An arginine on a helix of the target, a response regulator transcription factor from Actinomycetes, lay where the heavy and light chains of an antibody Fv converged. All structures here were generated by a model, and effects on binding were predicted by scoring them, with nothing measured.

Target sequence: MEVVHLTRTELLVLRELTTGQTLAKVAGTTFTSVNTIKTHVRSIYRKLGVGSRAEAIARARELRLLK

Starting antibody: VH: EVQLVESGGGVVQPGGSLRLSCAASGFTLSSYDMHWVRQAPGKGLEWVSVIESVNGETYYADSVKGRFSISRDDSKNSLYLQMNSLRTEDTALYYCAKDEDYDDELDPSYWFIMDVWGQGTTVTVSS VL: QSVLTQPPSASGTPGQRVTISCSGSSSNFGSSLVNWYQQLPGTAPKLLIYSSSSRASGVPDRFSGSKSGTSASLAISGLQSEDEADYYCAANKRGGGYVFGGGTKLTVL

Modelled complex:
């Protein structure tokens, strides 16, 4: 059985990804740069073992990381 | 034209060290994830290491972790692989490869897609 | 060691359709992303298929890829003698890194 640990910031970014917004919009909402958001997105996807937003959301729901 | 040229291969005894270089032309190396992949004689491809463009994070195959170190020098547009504590099973043709980012701001992605390869440099570890 | 399993060999005659399988565990195939590489004898590998089904630039449309669950497939229709090569599937490894399959040697009879 595999356990995935996302940081608080990664969970925040993951929730923002569910809104369908661009990385630029997510960066604005979280008061950070696009490059910082890309760093978090890559970390989230790597930890979840996925390569896309749709896969990340589906995997996160499967693991009960989202409500 | 995008090109990668590896160098620094040679013959070394077990326990020795060797530093491989990969010179990039036609693109800015630090803008892309960069990989080392090796192929032992008569065997398949084995991924060795990556240095990611974003934040410079590095990852290694379990077979080389703790012994190999990937790095880059942006001023020389070059990638390096420092290989320490070499073993006979490290004998291989070593390729460097450029990752291509098919990212979309609306649909961000994360996967490695090695679209450009060098021709390799040979490392032989024998006594 | 490889966590992506391919048959070690495959063969066909010119004009035939050949498929090469690539099987992994759910932990490696949590992503829909499988790439295929072609390695002609004595040459560096070349990207053939990316993102499971997209052809790289210059790759003939007789090459196609697909993925279902923990299995991916490369299909070559209208087999030609120049298709004789080693073929590797590959994917991102969970937790960081990359993995190649063991490779399939395709012989054109």

Numbering is sequential along each chain; antibody residues are marked heavy or light, and unmarked residues belong to the target. That arginine, Arg46, formed a salt bridge with heavy Glu57 and hydrogen bonds with heavy Tyr59 and the light Gly95 backbone. Nearby, Arg42 paired with heavy Asp33, and Lys38 with heavy Asp103.

## Trial 1: Both CDR3 loops

Arginine in place of heavy Ser109, isoleucine in place of heavy Tyr110, and lysine and glutamate in place of light Arg94 and Gly96 were predicted to weaken binding. Heavy Tyr110 had rested against Arg42, Tyr45 and Arg46, a surface isoleucine might cover less well. The variant could not be placed reliably, so its contacts were unknown.

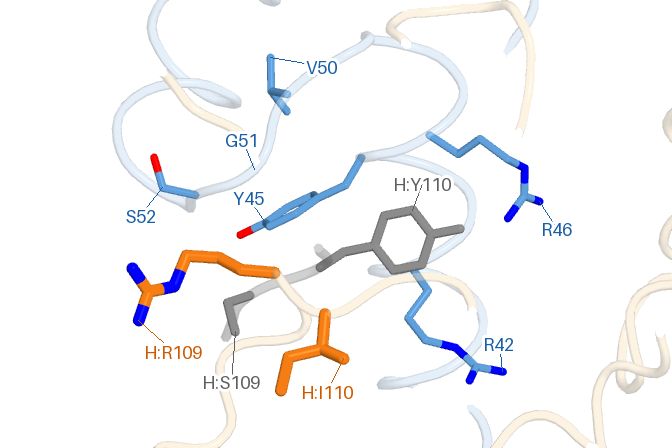
Isoleucine at heavy 110 and arginine at heavy 109 near Arg42, Tyr45 and Arg46, with old side chains gray, new ones orange and target residues blue. Dashes in these pictures mark polar contacts in a single prediction; a bond that most other predictions lack is treated as absent in the text.

## Trial 2: Heavy-chain acids

Glutamine, tryptophan, asparagine and histidine in place of heavy Glu52, Glu57, Asp101 and Trp111, respectively, were predicted to impair binding. Heavy Glu57 had paired with Arg46, and heavy Trp111 had lain against Gly51. Losing the salt bridge was a plausible cost, though no dependable structure emerged.

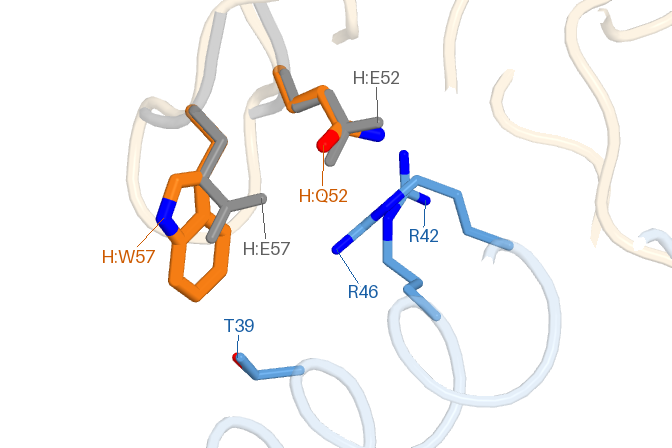
Glutamine at heavy 52 and tryptophan at heavy 57, overlaid on the parent pose near Arg42 and Arg46.

## Trial 3: Removing CDR3 charges

With asparagine and phenylalanine in place of heavy Asp101 and Asp103, and isoleucine in place of light Arg94, predicted affinity rose sharply. This variant became the parent sequence.

Heavy Phe103 exchanged the Lys38 salt bridge for packing against Leu23 and Lys38, whose long hydrocarbon stem can accommodate a ring. Light Ile94 packed against Glu2, giving up a salt bridge there but removing a positive charge near Arg59. Heavy Asn101 only grazed Arg42. The antibody also shifted, losing backbone hydrogen bonds to Leu23 and Arg53. Better packing and less repulsion probably outweighed these losses, although no substitution was tested alone.

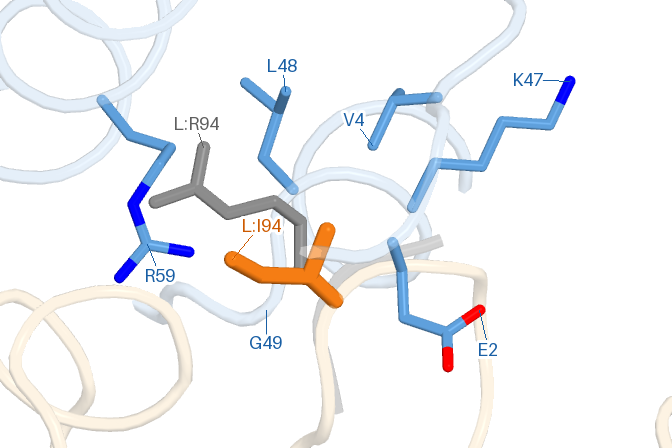
Isoleucine at light 94 near Glu2 and Arg59, with the earlier antibody overlaid on the new pose.

## Trial 4: Acids at heavy 54 and 103

Aspartate and glutamate in place of heavy Val54 and Phe103, with leucine in place of light Asn92, were predicted to be strongly deleterious. The replaced residues had packed against Thr39, Leu23, Lys38 and Gly49. The new pose was uncertain, but a carboxylate would be an unlikely partner for nonpolar Leu23.

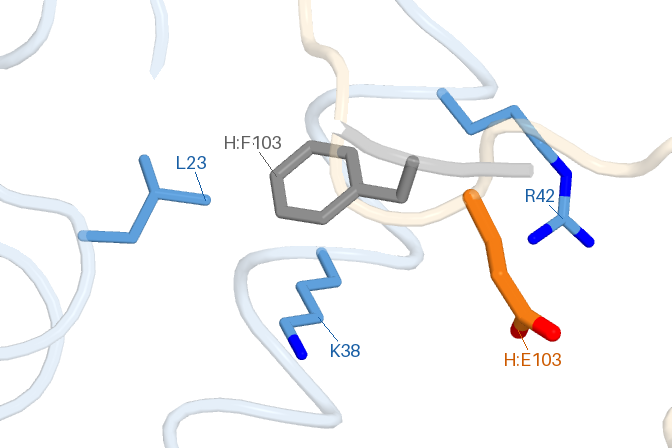
Glutamate at heavy 103, overlaid on the parent pose near Leu23, Lys38 and Arg42.

## Trial 5: Glycines in CDR-H3

Isoleucine in place of heavy Tyr59 and glycines in place of heavy Pro108 and Ser109 were far inferior by the score. The tyrosine had contacted Arg46, the proline Leu23 and Arg53, and the serine Ser52. Consecutive glycines may have both removed packing and loosened the loop, though no reliable complex was available to show it.

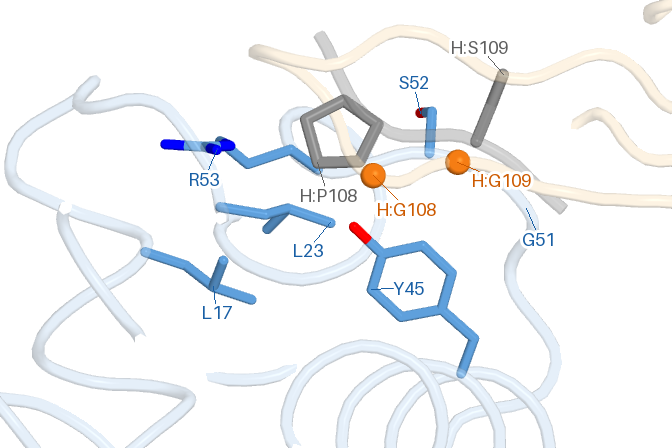
Glycines at heavy 108 and 109 near Leu23, Ser52 and Arg53.

## Trial 6: Heavy 103 and CDR-L1

Histidine in place of heavy Phe103, with leucine and asparagine in place of light Asn28 and Ser31, was predicted to weaken binding greatly. Both light residues had only skimmed the target, so suspicion fell on the more polar ring beside Leu23 and Lys38. An unresolved pose left this an inference.

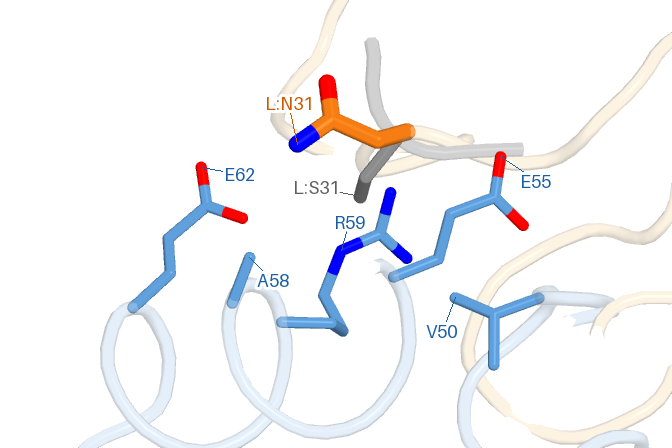
Asparagine at light 31, overlaid on the parent pose near Glu55 and Arg59.

## Trial 7: Small hydroxyl side chains

With threonines in place of heavy Val50 and Tyr110 and serine in place of light Ile94, predicted affinity fell steeply. The tyrosine had covered Val41, Arg42 and Tyr45 and hydrogen-bonded to the Lys38 backbone; the valine had met Arg46, and the isoleucine Glu2. Small polar groups probably could not replace that packing, but their positions remained uncertain.

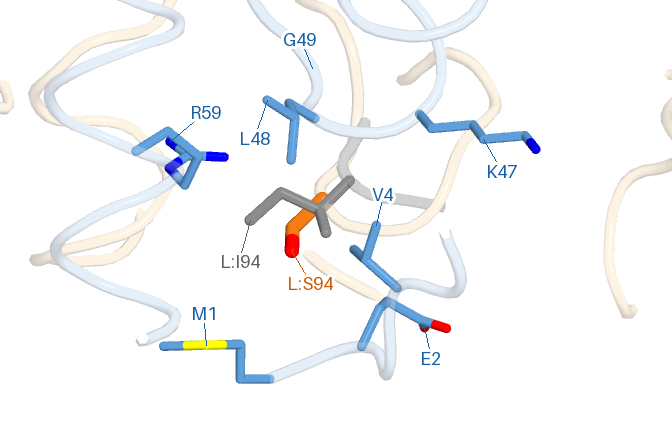
Serine at light 94, overlaid on the parent pose near Glu2, Val4 and Leu48.

## Trial 8: CDR3 rings and charges

Glutamate and phenylalanine in place of heavy Phe103 and Tyr110, with methionine and arginine in place of light Lys93 and Ile94, were predicted to impair binding severely. The changes removed the ring beside Leu23 and the hydroxyl that had reached the Lys38 backbone, and may have restored repulsion with Arg59. Without a trustworthy pose, any of these remained possible causes.

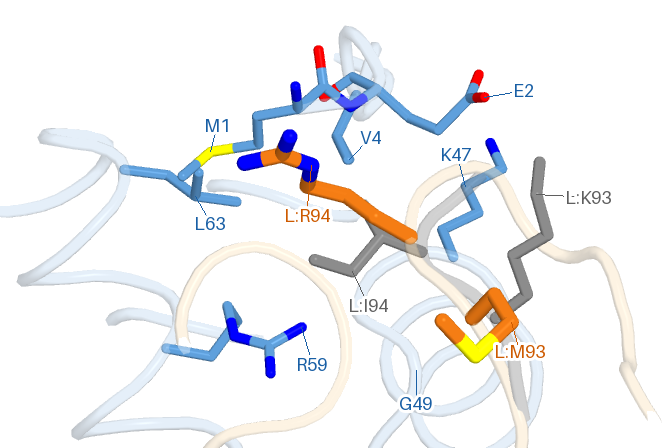
Methionine at light 93 and arginine at light 94, overlaid on the parent pose near Glu2 and Arg59.

## Trial 9: The interface tyrosines

Tryptophan and glycine in place of heavy Tyr59 and Tyr110, with leucine in place of light Ile94, were predicted to be highly deleterious. Heavy Trp59 reached Lys47 as well as Arg46, and light Leu94 extended beyond Glu2 to Val4, Leu48 and Arg59. Heavy Gly110 kept the backbone bond to Gly51 and added one to Arg46, but lost the packing on Val41, Arg42 and Tyr45. The missing ring was the likeliest cause.

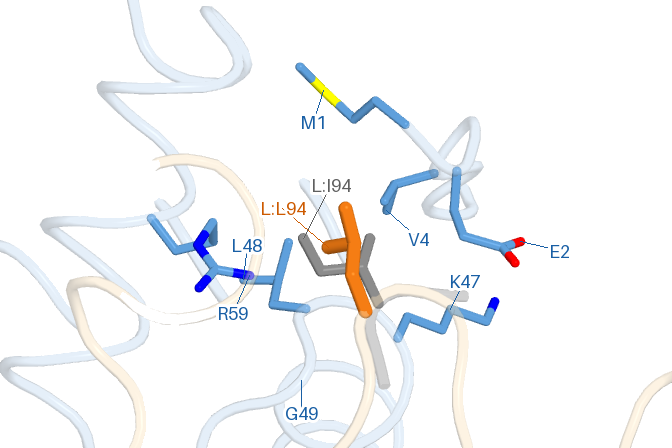
Leucine at light 94 near Glu2, Val4, Leu48 and Arg59.

## Trial 10: CDR-H2 and CDR-L1

Aspartate and isoleucine in place of heavy Asn55 and Tyr59, with glycine in place of light Phe29, were inferior by the score. Heavy Ile59 lost the tyrosine's contact with Arg46, while the other changed positions made little or no contact before or after. That loss may have outweighed new packing by heavy Phe103 and heavy Trp111.

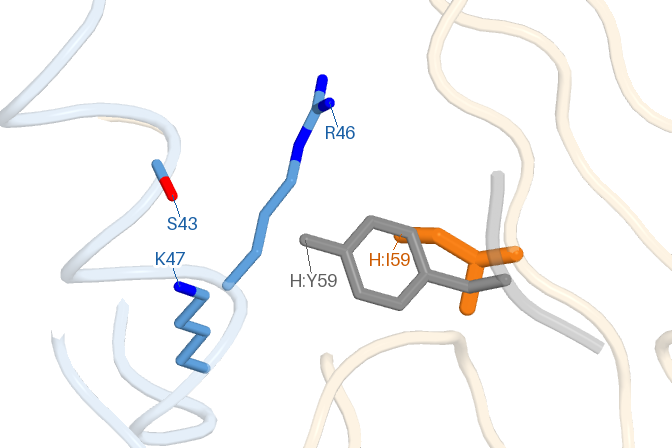
Isoleucine at heavy 59 near Ser43, Arg46 and Lys47.

## Trial 11: Both CDR1 loops and heavy 50

Alanine and serine in place of heavy Asp33 and Val50, with proline and asparagine in place of light Ser31 and Ser32, were predicted to weaken binding markedly. In the parent sequence, heavy Asp33 had bridged Arg42 and Arg46, and heavy Val50 had packed against Arg46; the light serines were peripheral. No convincing pose emerged, but depriving the arginines of an acidic partner was probably costly.

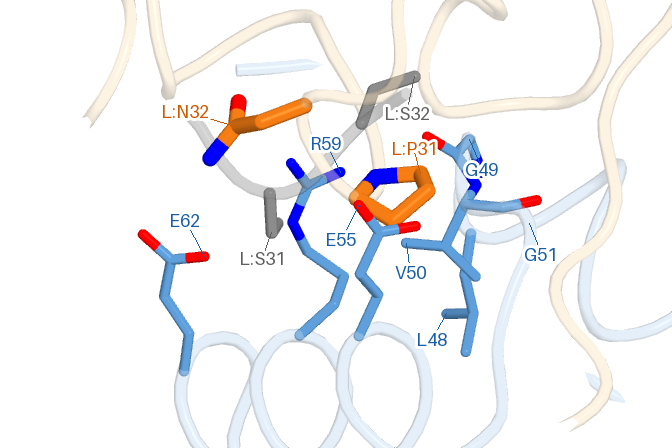
Proline at light 31 and asparagine at light 32, overlaid on the parent pose near Gly49, Glu55 and Arg59.

## Trial 12: CDR-H3 and heavy 54

Lysine, glutamate, leucine and aspartate in place of heavy Val54, Asp99, Pro108 and Ser109 were predicted to strengthen binding greatly. All were carried into the new parent sequence.

Heavy Asp99 had scarcely reached Arg46, whereas glutamate, one methylene longer, formed a salt bridge. Heavy Leu108 preserved the packing on Leu23 and Arg53 and the backbone hydrogen bond to Tyr45, though not the one to Arg53. Heavy Lys54 and heavy Asp109 touched Thr39 and Ser52 more lightly than their predecessors. Elsewhere, heavy Glu52 gained a hydrogen bond to Ser43, and heavy Phe103 reached Val41. The new salt bridge was an attractive explanation, but its share could not be isolated.

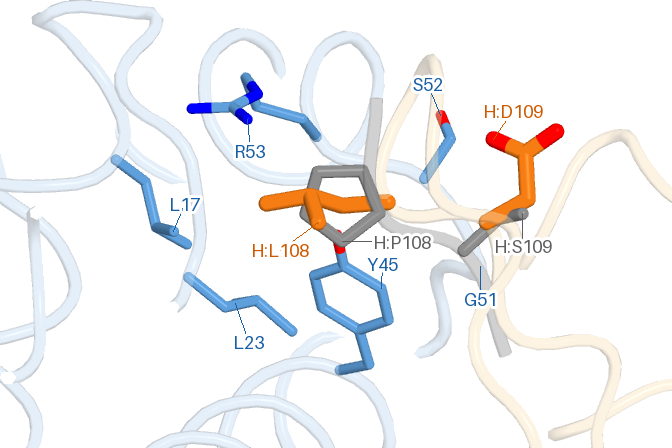
Leucine at heavy 108 and aspartate at heavy 109 near Leu23, Tyr45, Ser52 and Arg53.

## Trial 13: CDR-H2 and the light loops

Predicted affinity fell sharply with alanine and threonine in place of heavy Ser53 and Tyr59, and glutamate and proline in place of light Gly30 and Ile94. Heavy Ala53 lost a hydrogen bond to Arg42, and heavy Thr59 only brushed Arg46. Light Ile94 had by then been nestled among Glu2, Val4, Leu48 and Arg59, whereas proline met only Val50. Light Glu30 found no steady partner. The losses probably accumulated.

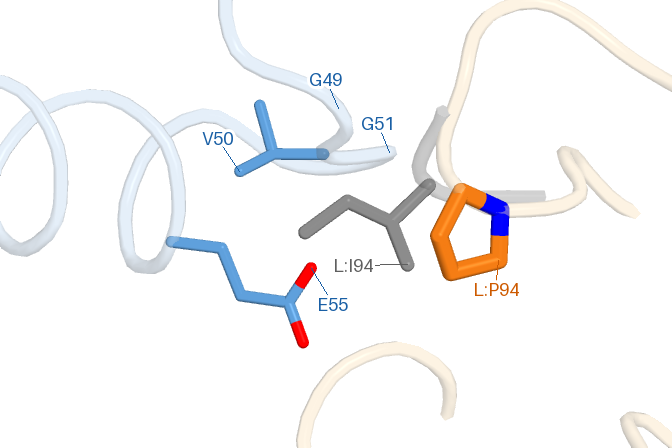
Proline at light 94 near Gly49 and Val50, with the parent antibody overlaid on the new pose.

## Trial 14: CDR-L3 and heavy 59

Serine in place of heavy Tyr59, with tyrosine, serine and leucine in place of light Asn92, Ile94 and Gly95, was predicted to impair binding. Heavy Ser59 lost contact with Arg46 and Lys47, light Tyr92 lacked the hydrogen bond to the Val50 backbone, and light Ser94 made only glancing contacts. Light Leu95 took over packing on Glu2 and Val4, perhaps compensating in part.

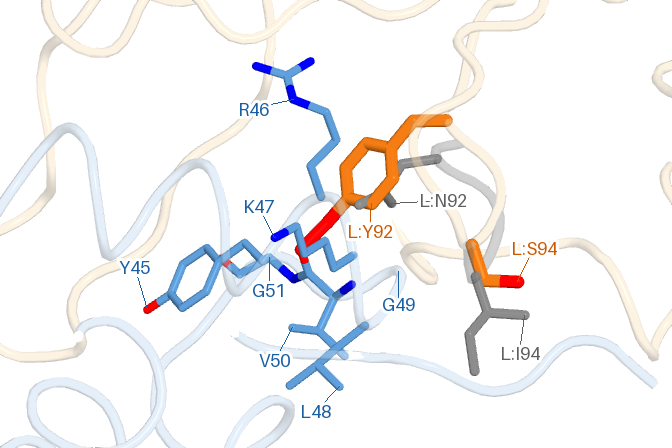
Tyrosine at light 92 and serine at light 94 near Leu48, Gly49 and Val50.

## Trial 15: Exchanging aromatic and aliphatic residues

Leucine, valine and tyrosine in place of heavy Tyr59, Phe103 and Leu108, with phenylalanine in place of light Leu33, were predicted to be deleterious. Heavy Tyr108 added packing on Leu17 and Thr22 and hydrogen bonds to the nearby target backbone, and light Phe33 settled against Gly51. However, heavy Leu59 lost Lys47, and heavy Val103 lost Val41 and Arg42. The new rings apparently did not repay the loss of the old ones.

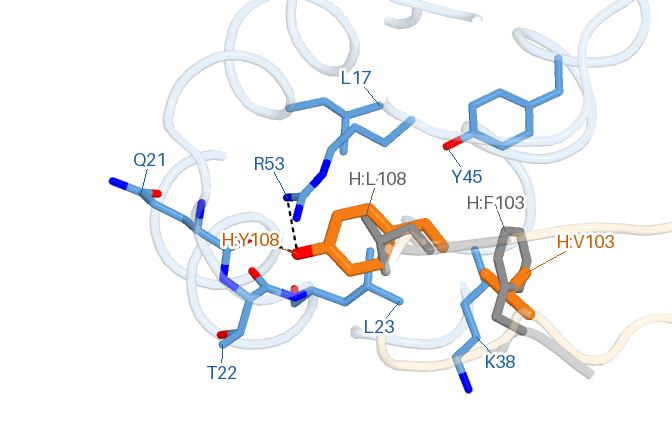
Tyrosine at heavy 108 and valine at heavy 103 near Leu17, Thr22, Leu23 and Lys38.

## What the predictions favored

The best design, far superior to the start by the score, came from trial 12 and retained the substitutions of trial 3.

Final antibody: VH: EVQLVESGGGVVQPGGSLRLSCAASGFTLSSYDMHWVRQAPGKGLEWVSVIESKNGETYYADSVKGRFSISRDDSKNSLYLQMNSLRTEDTALYYCAKEENYFDELDLDYWFIMDVWGQGTTVTVSS VL: QSVLTQPPSASGTPGQRVTISCSGSSSNFGSSLVNWYQQLPGTAPKLLIYSSSSRASGVPDRFSGSKSGTSASLAISGLQSEDEADYYCAANKIGGGYVFGGGTKLTVL

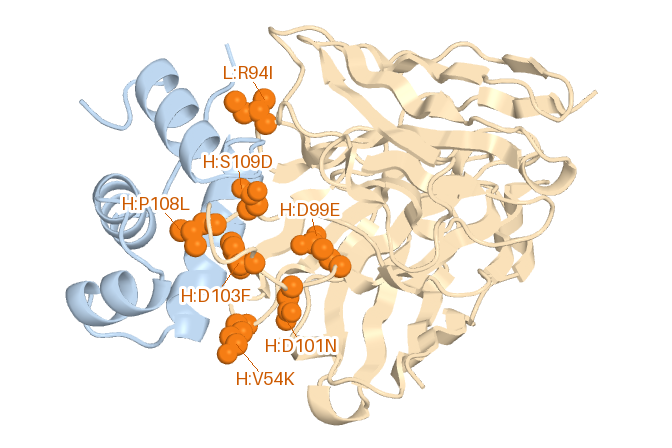
The final complex, with the target pale blue, the antibody pale orange and side chains differing from the start as orange spheres.

The predictions favored acids around the target's basic helix: heavy Asp33 for Arg42 and Arg46, heavy Glu52 and heavy Glu99 for Arg46, and heavy Glu57 for Lys47. They also favored aromatic cover along that helix, with heavy Phe103 on Lys38, Val41 and Arg42, heavy Tyr110 and heavy Phe112 around Tyr45, and heavy Tyr59 on Arg46 and Lys47. Aliphatic side chains suited the flanks, with heavy Leu108 against Leu23 and Arg53 and light Ile94 against Val4 and Leu48. Light Gly95 and light Gly96 supplied backbone hydrogen bonds.

Because substitutions always came in groups, these preferences remained inferences. The predictions argued against shrinking the rings at heavy 59, 103 and 110, removing the acids facing the helix, putting glycines at heavy 108 to 110, or placing charged or small polar residues at heavy 103 and light 94.